The target is a GSKIP domain-containing protein from Deinococcus.

Target sequence: MNVTRHFSDTRTPEGRVRFLLSSDRVQLRAEGKGWQHQSNHQSLEEAANFLAVVPNIPQRLYEQTLGDLEQQLAFAGAA

Starting antibody Fv, numbered sequentially along each chain (H: heavy, L: light; target residues take no prefix): VH: QVQLVQSGAEVKKPGASVKVSCKAFGYTFTSYLIHWVRQAPGQGLEWVGWILPYSGETNYAQKFQGRVTMTRDTSISTAYMELSRLRSDDTAVYYCARIVLSVRALAIWGQGTMVTVSS VL: DIQMTQSPSSVSASVGDRVTIACRASESVGEQLNWYQQRPGKAPQLLIYAASKLASGVPSRFSGSGSGTDFTLTINSLQPEDFATYYCQQDYSLELTFGGGTKLEIK

Folding the sequences together gives this model.
Amino acid sequence: MNVTRHFSDTRTPEGRVRFLLSSDRVQLRAEGKGWQHQSNHQSLEEAANFLAVVPNIPQRLYEQTLGDLEQQLAFAGAA
Amino acid sequence: QVQLVQSGAEVKKPGASVKVSCKAFGYTFTSYLIHWVRQAPGQGLEWVGWILPYSGETNYAQKFQGRVTMTRDTSISTAYMELSRLRSDDTAVYYCARIVLSVRALAIWGQGTMVTVSS
Amino acid sequence: DIQMTQSPSSVSASVGDRVTIACRASESVGEQLNWYQQRPGKAPQLLIYAASKLASGVPSRFSGSGSGTDFTLTINSLQPEDFATYYCQQDYSLELTFGGGTKLEIK
């Protein structure tokens, strides 16, 4: 049974970016006013790098997302 | 130490195809998109497309739809760009490049591969 | 796709001069505008990203500004090694596009 959980969930006035984990994949979900994106990836690293080519993501949302993701990765590595 | 190393120069006749390779070193090949950018002699830069090596998913500039095919071999960390039905205005240096995540821009470039198309 | 227009196409200047290069997008790209430097015979190198942020190792004499459709690259004290062609590029849309380039010639 695959269980999907949030690894990271970034919200700003410009939109929202989520990284969702299951046992064998990572889902990237990003959205804002007038745009949305969903994709599946092998890993968090791949999903984060793919975020760079998702069109229309405002710079502040992108930067906050990377910061949140790095913070979550630091916690996971330290555990 | 992150590095992209491309195949050598090619000379082709009009109507032929060319396949350029780009071998990745120093990082997890399957996790980063490979972009292809070309530059005709004395001209500007032109984006050709990208490939995601894990899945093989591609995105091509409209100008190259139907003539370009991007592939990869993950066992040797190598991406390929094939351009068919070559014409003289396809003469260019072809670069592969990838992003550095924090900057969302093409920070790492291969050395380029000159493709010359002449009759 | 989003068309990028650079001006001027070339400029001649002396060491120590201040040089400004313009880039205009056919529709808004927000702050998603990058600048590359290309020296003769070399691959492009990332200079500025996100309109105004310097890439690693880039001297502070380089600066970028603008948002939306109008952007500038400024070199405040031109050095001999700055002889190169400069390209703007947007990464806002799925289809990445470059400006036509500005060739900087040092007198």

The structures and binding effects described here are all computational predictions, with no experimental measurement behind them.

## Variant 1: H:Y54F

How does the H:Y54F variant fare against the target compared with the parent sequence, the best design so far?

Result: It is predicted to fare about equally, so the mutation is not kept. In CDR-H2, H:Y54 rests against the target's Q42 and E46, and phenylalanine does the same. The two side chains differ only by a hydroxyl, which suggests that the ring does most of the work here.

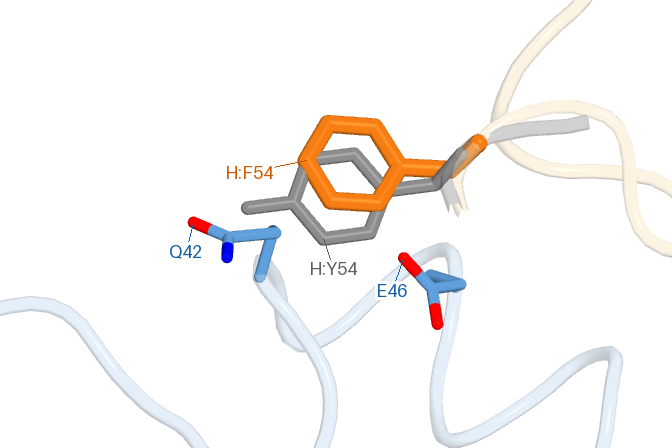
H:Y54F beside target Q42 and E46, with the old side chain gray, the new one orange and target residues blue. Only one of the repeated predictions is pictured each time, with dashes for its possible hydrogen bonds; the description keeps to bonds found in a majority of the models.

## Variant 2: H:L101I

Does H:L101I weaken or strengthen the binder's association with the target?

Result: It is predicted to do neither, and the parent sequence stays. At this CDR-H3 position, both leucine and isoleucine lie against A48, N49 and L66, with a backbone hydrogen bond to Y62. Elsewhere, L:E31 gains a contact with Q59, to no evident net benefit.

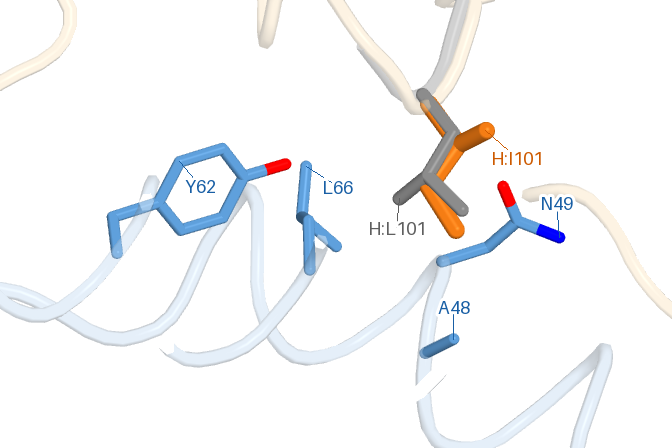
H:L101I with target A48, N49, Y62 and L66.

## Variant 3: H:L52H

Does H:L52H improve this binder's affinity for the target?

Result: No, predicted affinity drops, so leucine stays. H:L52 in CDR-H2 sits against E46 and F50 on a target helix. Histidine keeps both contacts and adds a hydrogen bond to E46, so the contacts alone do not explain the loss. Its flat, polar ring may suit the surface beside F50 less well than leucine does.

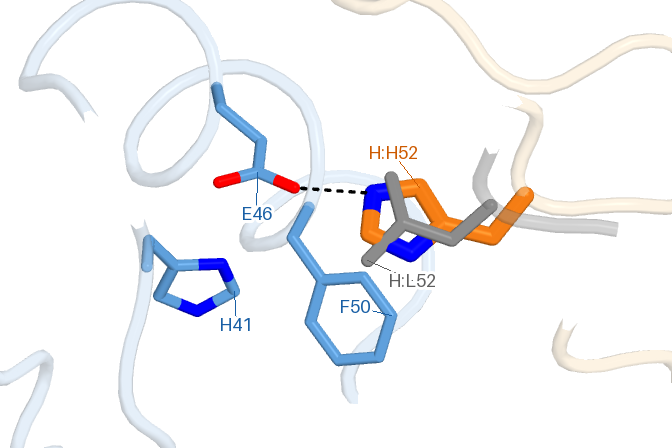
H:L52H with target H41, E46 and F50.

## Variant 4: H:R104G

Is H:R104G a mutation you would regret ordering, as far as binding goes?

Result: Probably; predicted binding gets far worse, and it is set aside. H:R104 in CDR-H3 lies against A52 and Y62 while hydrogen bonding to Q59 and the backbone of I57. The glycine variant cannot be placed reliably on the target. Glycine has no side chain to supply those interactions, and it may also loosen the loop.

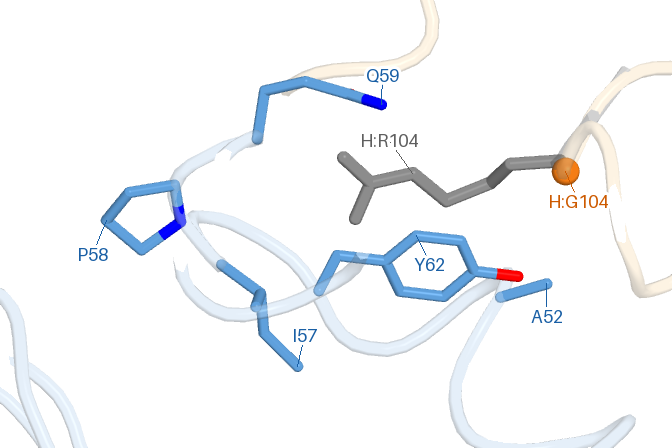
H:R104G laid onto the parent's pose, with target A52, I57, Q59 and Y62.

## Variant 5: H:L101T

What does H:L101T do to the strength of the complex?

Result: It is predicted to strengthen it, and this variant becomes the parent sequence. Leucine touches A48, N49 and L66 and makes a backbone hydrogen bond to Y62, whereas threonine holds no consistent contact with the target in this variant. The contacts therefore do not explain the gain. Isoleucine, also beta-branched, makes no difference, so threonine's smaller size or polarity is a likelier cause than its branching.

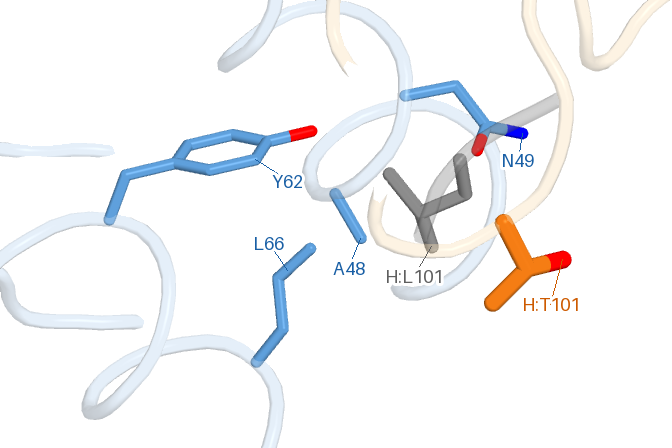
H:L101T with target A48, N49, Y62 and L66.

## Variant 6: H:I99V

Is the H:I99V variant expected to keep, gain or lose binding to the target?

Result: It is expected to lose a great deal, so isoleucine stays. H:I99 in CDR-H3 leans on N49, while valine, one carbon shorter, makes no lasting contact with the target. The extra reach appears to matter, even though the substitution is chemically conservative.

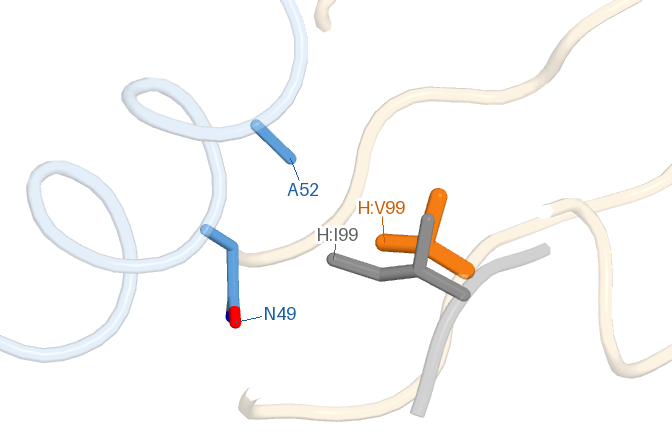
H:I99V with target N49 and A52.

## Variant 7: H:V103F

Compared with the parent sequence, how does the H:V103F variant fare?

Result: It fares far worse in the prediction and is dropped. H:V103 in CDR-H3 only grazes Y62, yet with phenylalanine there, no dependable binding arrangement emerges. The bulky ring may crowd the interface or reshape the loop next to H:R104. A light contact need not mean there is room to spare.

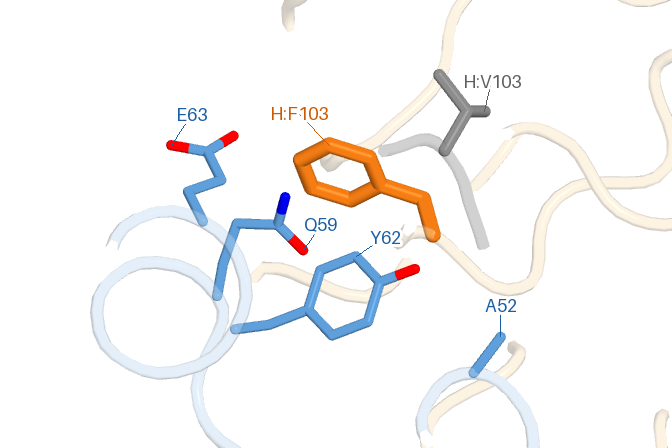
H:V103F laid onto the parent's pose, with target A52, Q59, Y62 and E63.

## Variant 8: H:R104V

Does H:R104V weaken or strengthen the association with the target?

Result: It greatly weakens the modelled association, and arginine stays. How this variant would sit on the target is uncertain. Valine offers some hydrophobic surface, but it is probably too short to replace arginine against A52 and Y62, and its side chain cannot hydrogen bond to Q59 or the I57 backbone.

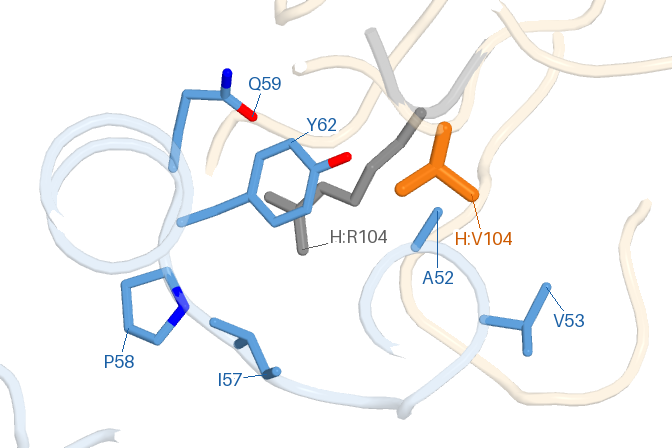
H:R104V laid onto the parent's pose, with target A52, I57, Q59 and Y62.

## Variant 9: H:L33N

Would H:L33N improve affinity for the target?

Result: Yes, computed affinity improves, and the mutation joins H:L101T in the parent sequence. H:L33 in CDR-H1 presses against the hydrophobic F50 and V53, which asparagine only brushes. Nearby, H:T30 regains a hydrogen bond to Q42 that is also seen in the starting design. Reduced packing is not an obvious route to a gain, but the smaller, polar residue may let the loop settle more favorably.

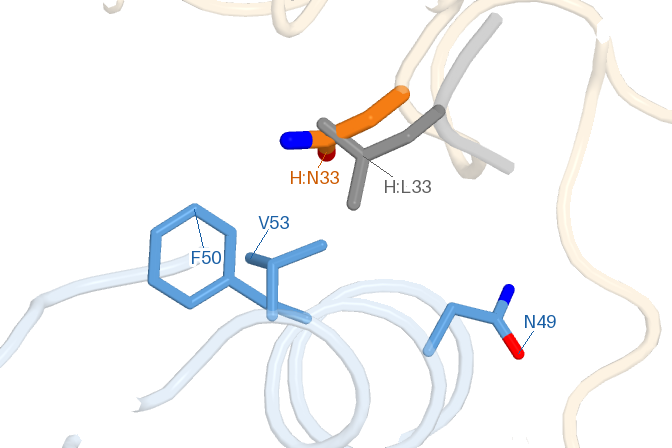
H:L33N with target N49, F50 and V53.

## Variant 10: H:W50F

Where binding is concerned, would you regret ordering H:W50F?

Result: Probably; binding is predicted to fall sharply, so tryptophan is retained. H:W50 in CDR-H2 covers the target's F50 and V53, and the phenylalanine variant yields no trustworthy model of the complex. An aromatic ring alone seems insufficient, and this hydrophobic patch may need tryptophan's broader surface.

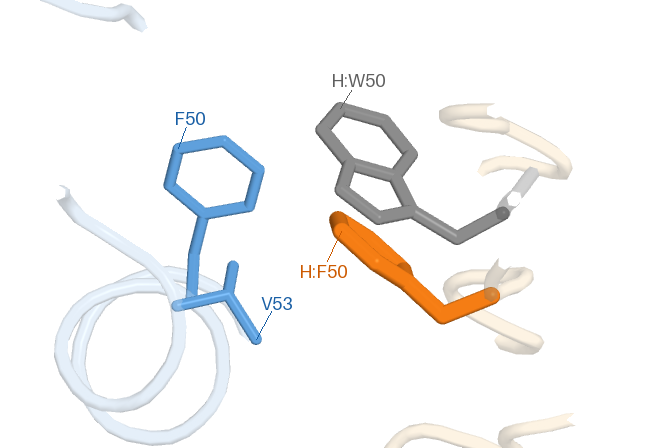
H:W50F with target F50 and V53.

## Variant 11: H:R104V

With H:L33N now in the parent sequence, what does H:R104V do to the strength of the complex?

Result: It is again predicted to weaken it severely, and it is not kept. As before, the variant has no reliable placement on the target. The change in CDR-H1 apparently does not make up for losing arginine's packing and hydrogen bonds.

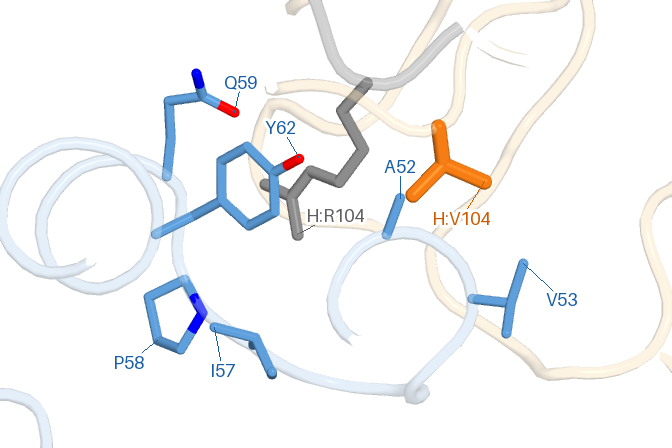
H:R104V laid onto the updated parent's pose, with target A52, I57, Q59 and Y62.

## Variant 12: L:A50D

Should the L:A50D variant be expected to keep, gain or lose binding?

Result: A large loss is expected, so alanine stays. L:A50 in CDR-L2 sits against Q59, and with aspartate the binding geometry becomes uncertain. Aspartate adds bulk and a negative charge near the target's E63, which forms a salt bridge with L:K53. Repulsion, crowding or the cost of burying a charge could each contribute.

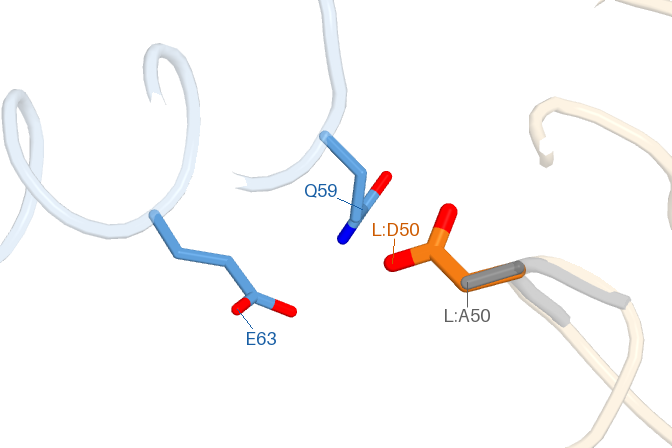
L:A50D laid onto the parent's pose, with target Q59 and E63.

## Variant 13: H:R104Q

How does H:R104Q fare against the target relative to the parent sequence?

Result: It is predicted to fare far worse, leaving the parent sequence unchanged. Glutamine can donate hydrogen bonds, as arginine does to Q59 and the I57 backbone, but it is shorter and uncharged. Like glycine and valine, it gives no convincing complex. Together these substitutions suggest that the site needs arginine's combination of length and a guanidinium group.

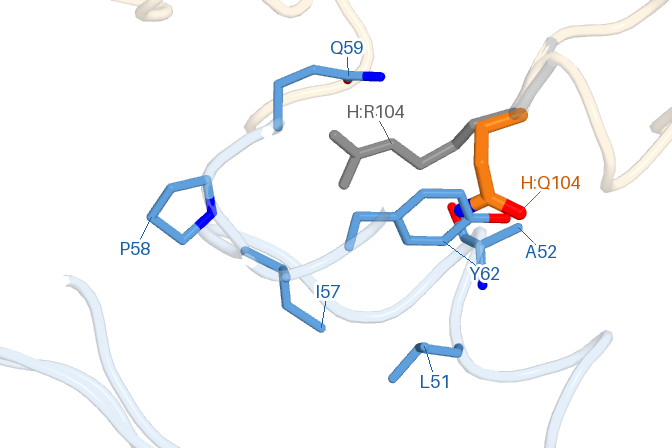
H:R104Q laid onto the parent's pose, with target A52, I57, Q59 and Y62.

## Variant 14: H:L52I

Is the association with the target weakened or strengthened by H:L52I?

Result: It is greatly weakened in the prediction, and leucine is kept. H:L52 reaches both E46 and F50, whereas isoleucine touches only F50. Moving the branch closer to the backbone probably spoils the fit. Since histidine also does worse, leucine's particular shape seems to count here.

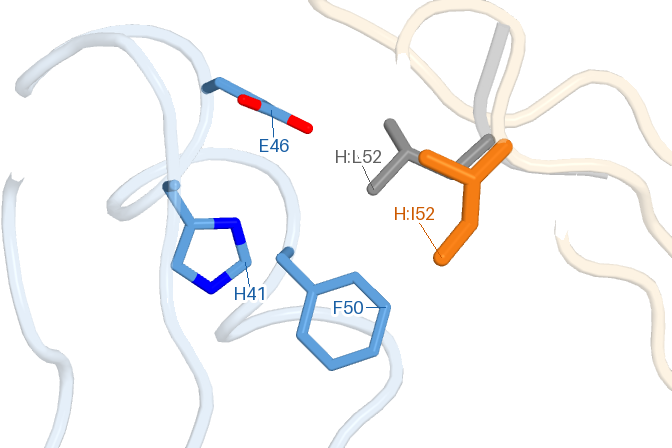
H:L52I with target H41, E46 and F50.

## Variant 15: L:Y92W

Does L:Y92W improve the binder's affinity?

Result: Yes, predicted affinity improves, and the mutation is carried forward. L:Y92 in CDR-L3 lies against N56 in a target loop, making one hydrogen bond between their backbones and another through its side chain. Tryptophan gives up the side-chain bond, keeps the backbone one and extends the packing to P58.

Nearby, H:R104 gains contact with I57 and loses its hydrogen bond to Q59, which now bonds to L:Q32. The larger ring meeting proline plausibly helps, though these neighboring shifts may contribute too.

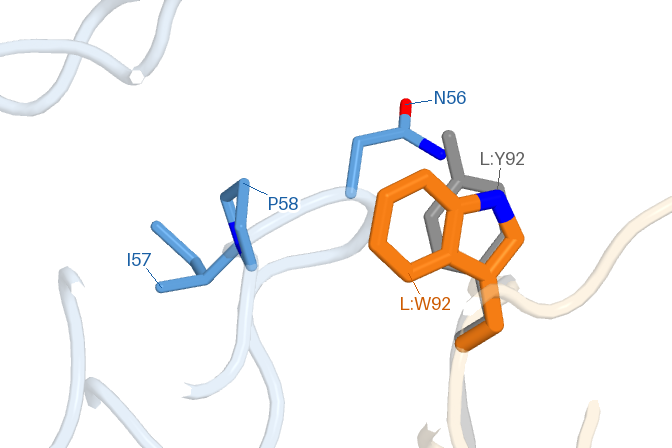
L:Y92W with target N56, I57 and P58.

## The resulting design

The best design overall combines H:L33N, H:L101T and L:Y92W. It is predicted to bind far better than the start, and its interface is modelled with confidence.

Final sequence: VH: QVQLVQSGAEVKKPGASVKVSCKAFGYTFTSYNIHWVRQAPGQGLEWVGWILPYSGETNYAQKFQGRVTMTRDTSISTAYMELSRLRSDDTAVYYCARIVTSVRALAIWGQGTMVTVSS VL: DIQMTQSPSSVSASVGDRVTIACRASESVGEQLNWYQQRPGKAPQLLIYAASKLASGVPSRFSGSGSGTDFTLTINSLQPEDFATYYCQQDWSLELTFGGGTKLEIK

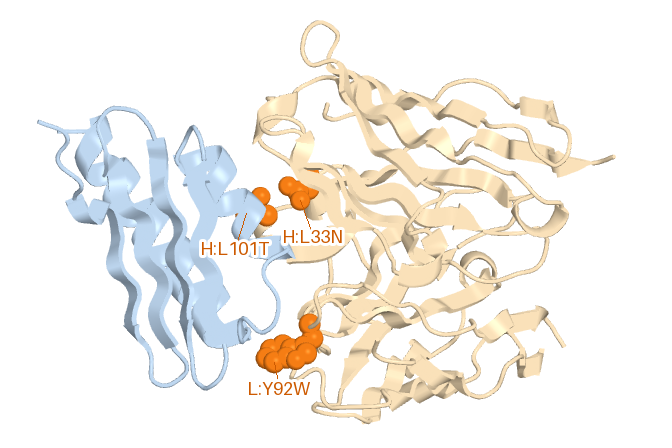
The whole final complex, with the target pale blue, the binder pale orange and the side chains that differ from the start as orange spheres.

## What this target wants from a binder

In CDR-H3, the predictions favor arginine at H:104, long enough to lie against A52, I57 and Y62 and hydrogen bond to the I57 backbone. They prefer isoleucine to valine at H:99, which rests on A52 in the final model. Small, polar threonine is favored at H:101. Although it has no stable contact when first introduced, in the final model it hydrogen bonds to N49, touches L66 and makes a backbone bond to Y62.

Along the target helix bearing E46, F50 and V53, the predictions favor specific hydrophobic shapes: tryptophan at H:50 and leucine at H:52. Either tyrosine or phenylalanine serves at H:54, while asparagine does better than leucine at H:33. H:S31 and H:Y32 also meet this helix, though no variant tests them.

On the light chain, the predictions favor a broad tryptophan ring at L:92 over N56 and P58, and small, neutral alanine at L:50 against Q59. The salt bridge from L:K53 to E63 and the contact of L:L94 with P55 appear in both the starting and final models, but are likewise untested.

The changes the predictions warn against are shortening H:R104, H:I99 or H:W50, reshaping H:L52, placing a bulky ring at H:103 and putting an acidic side chain at L:50.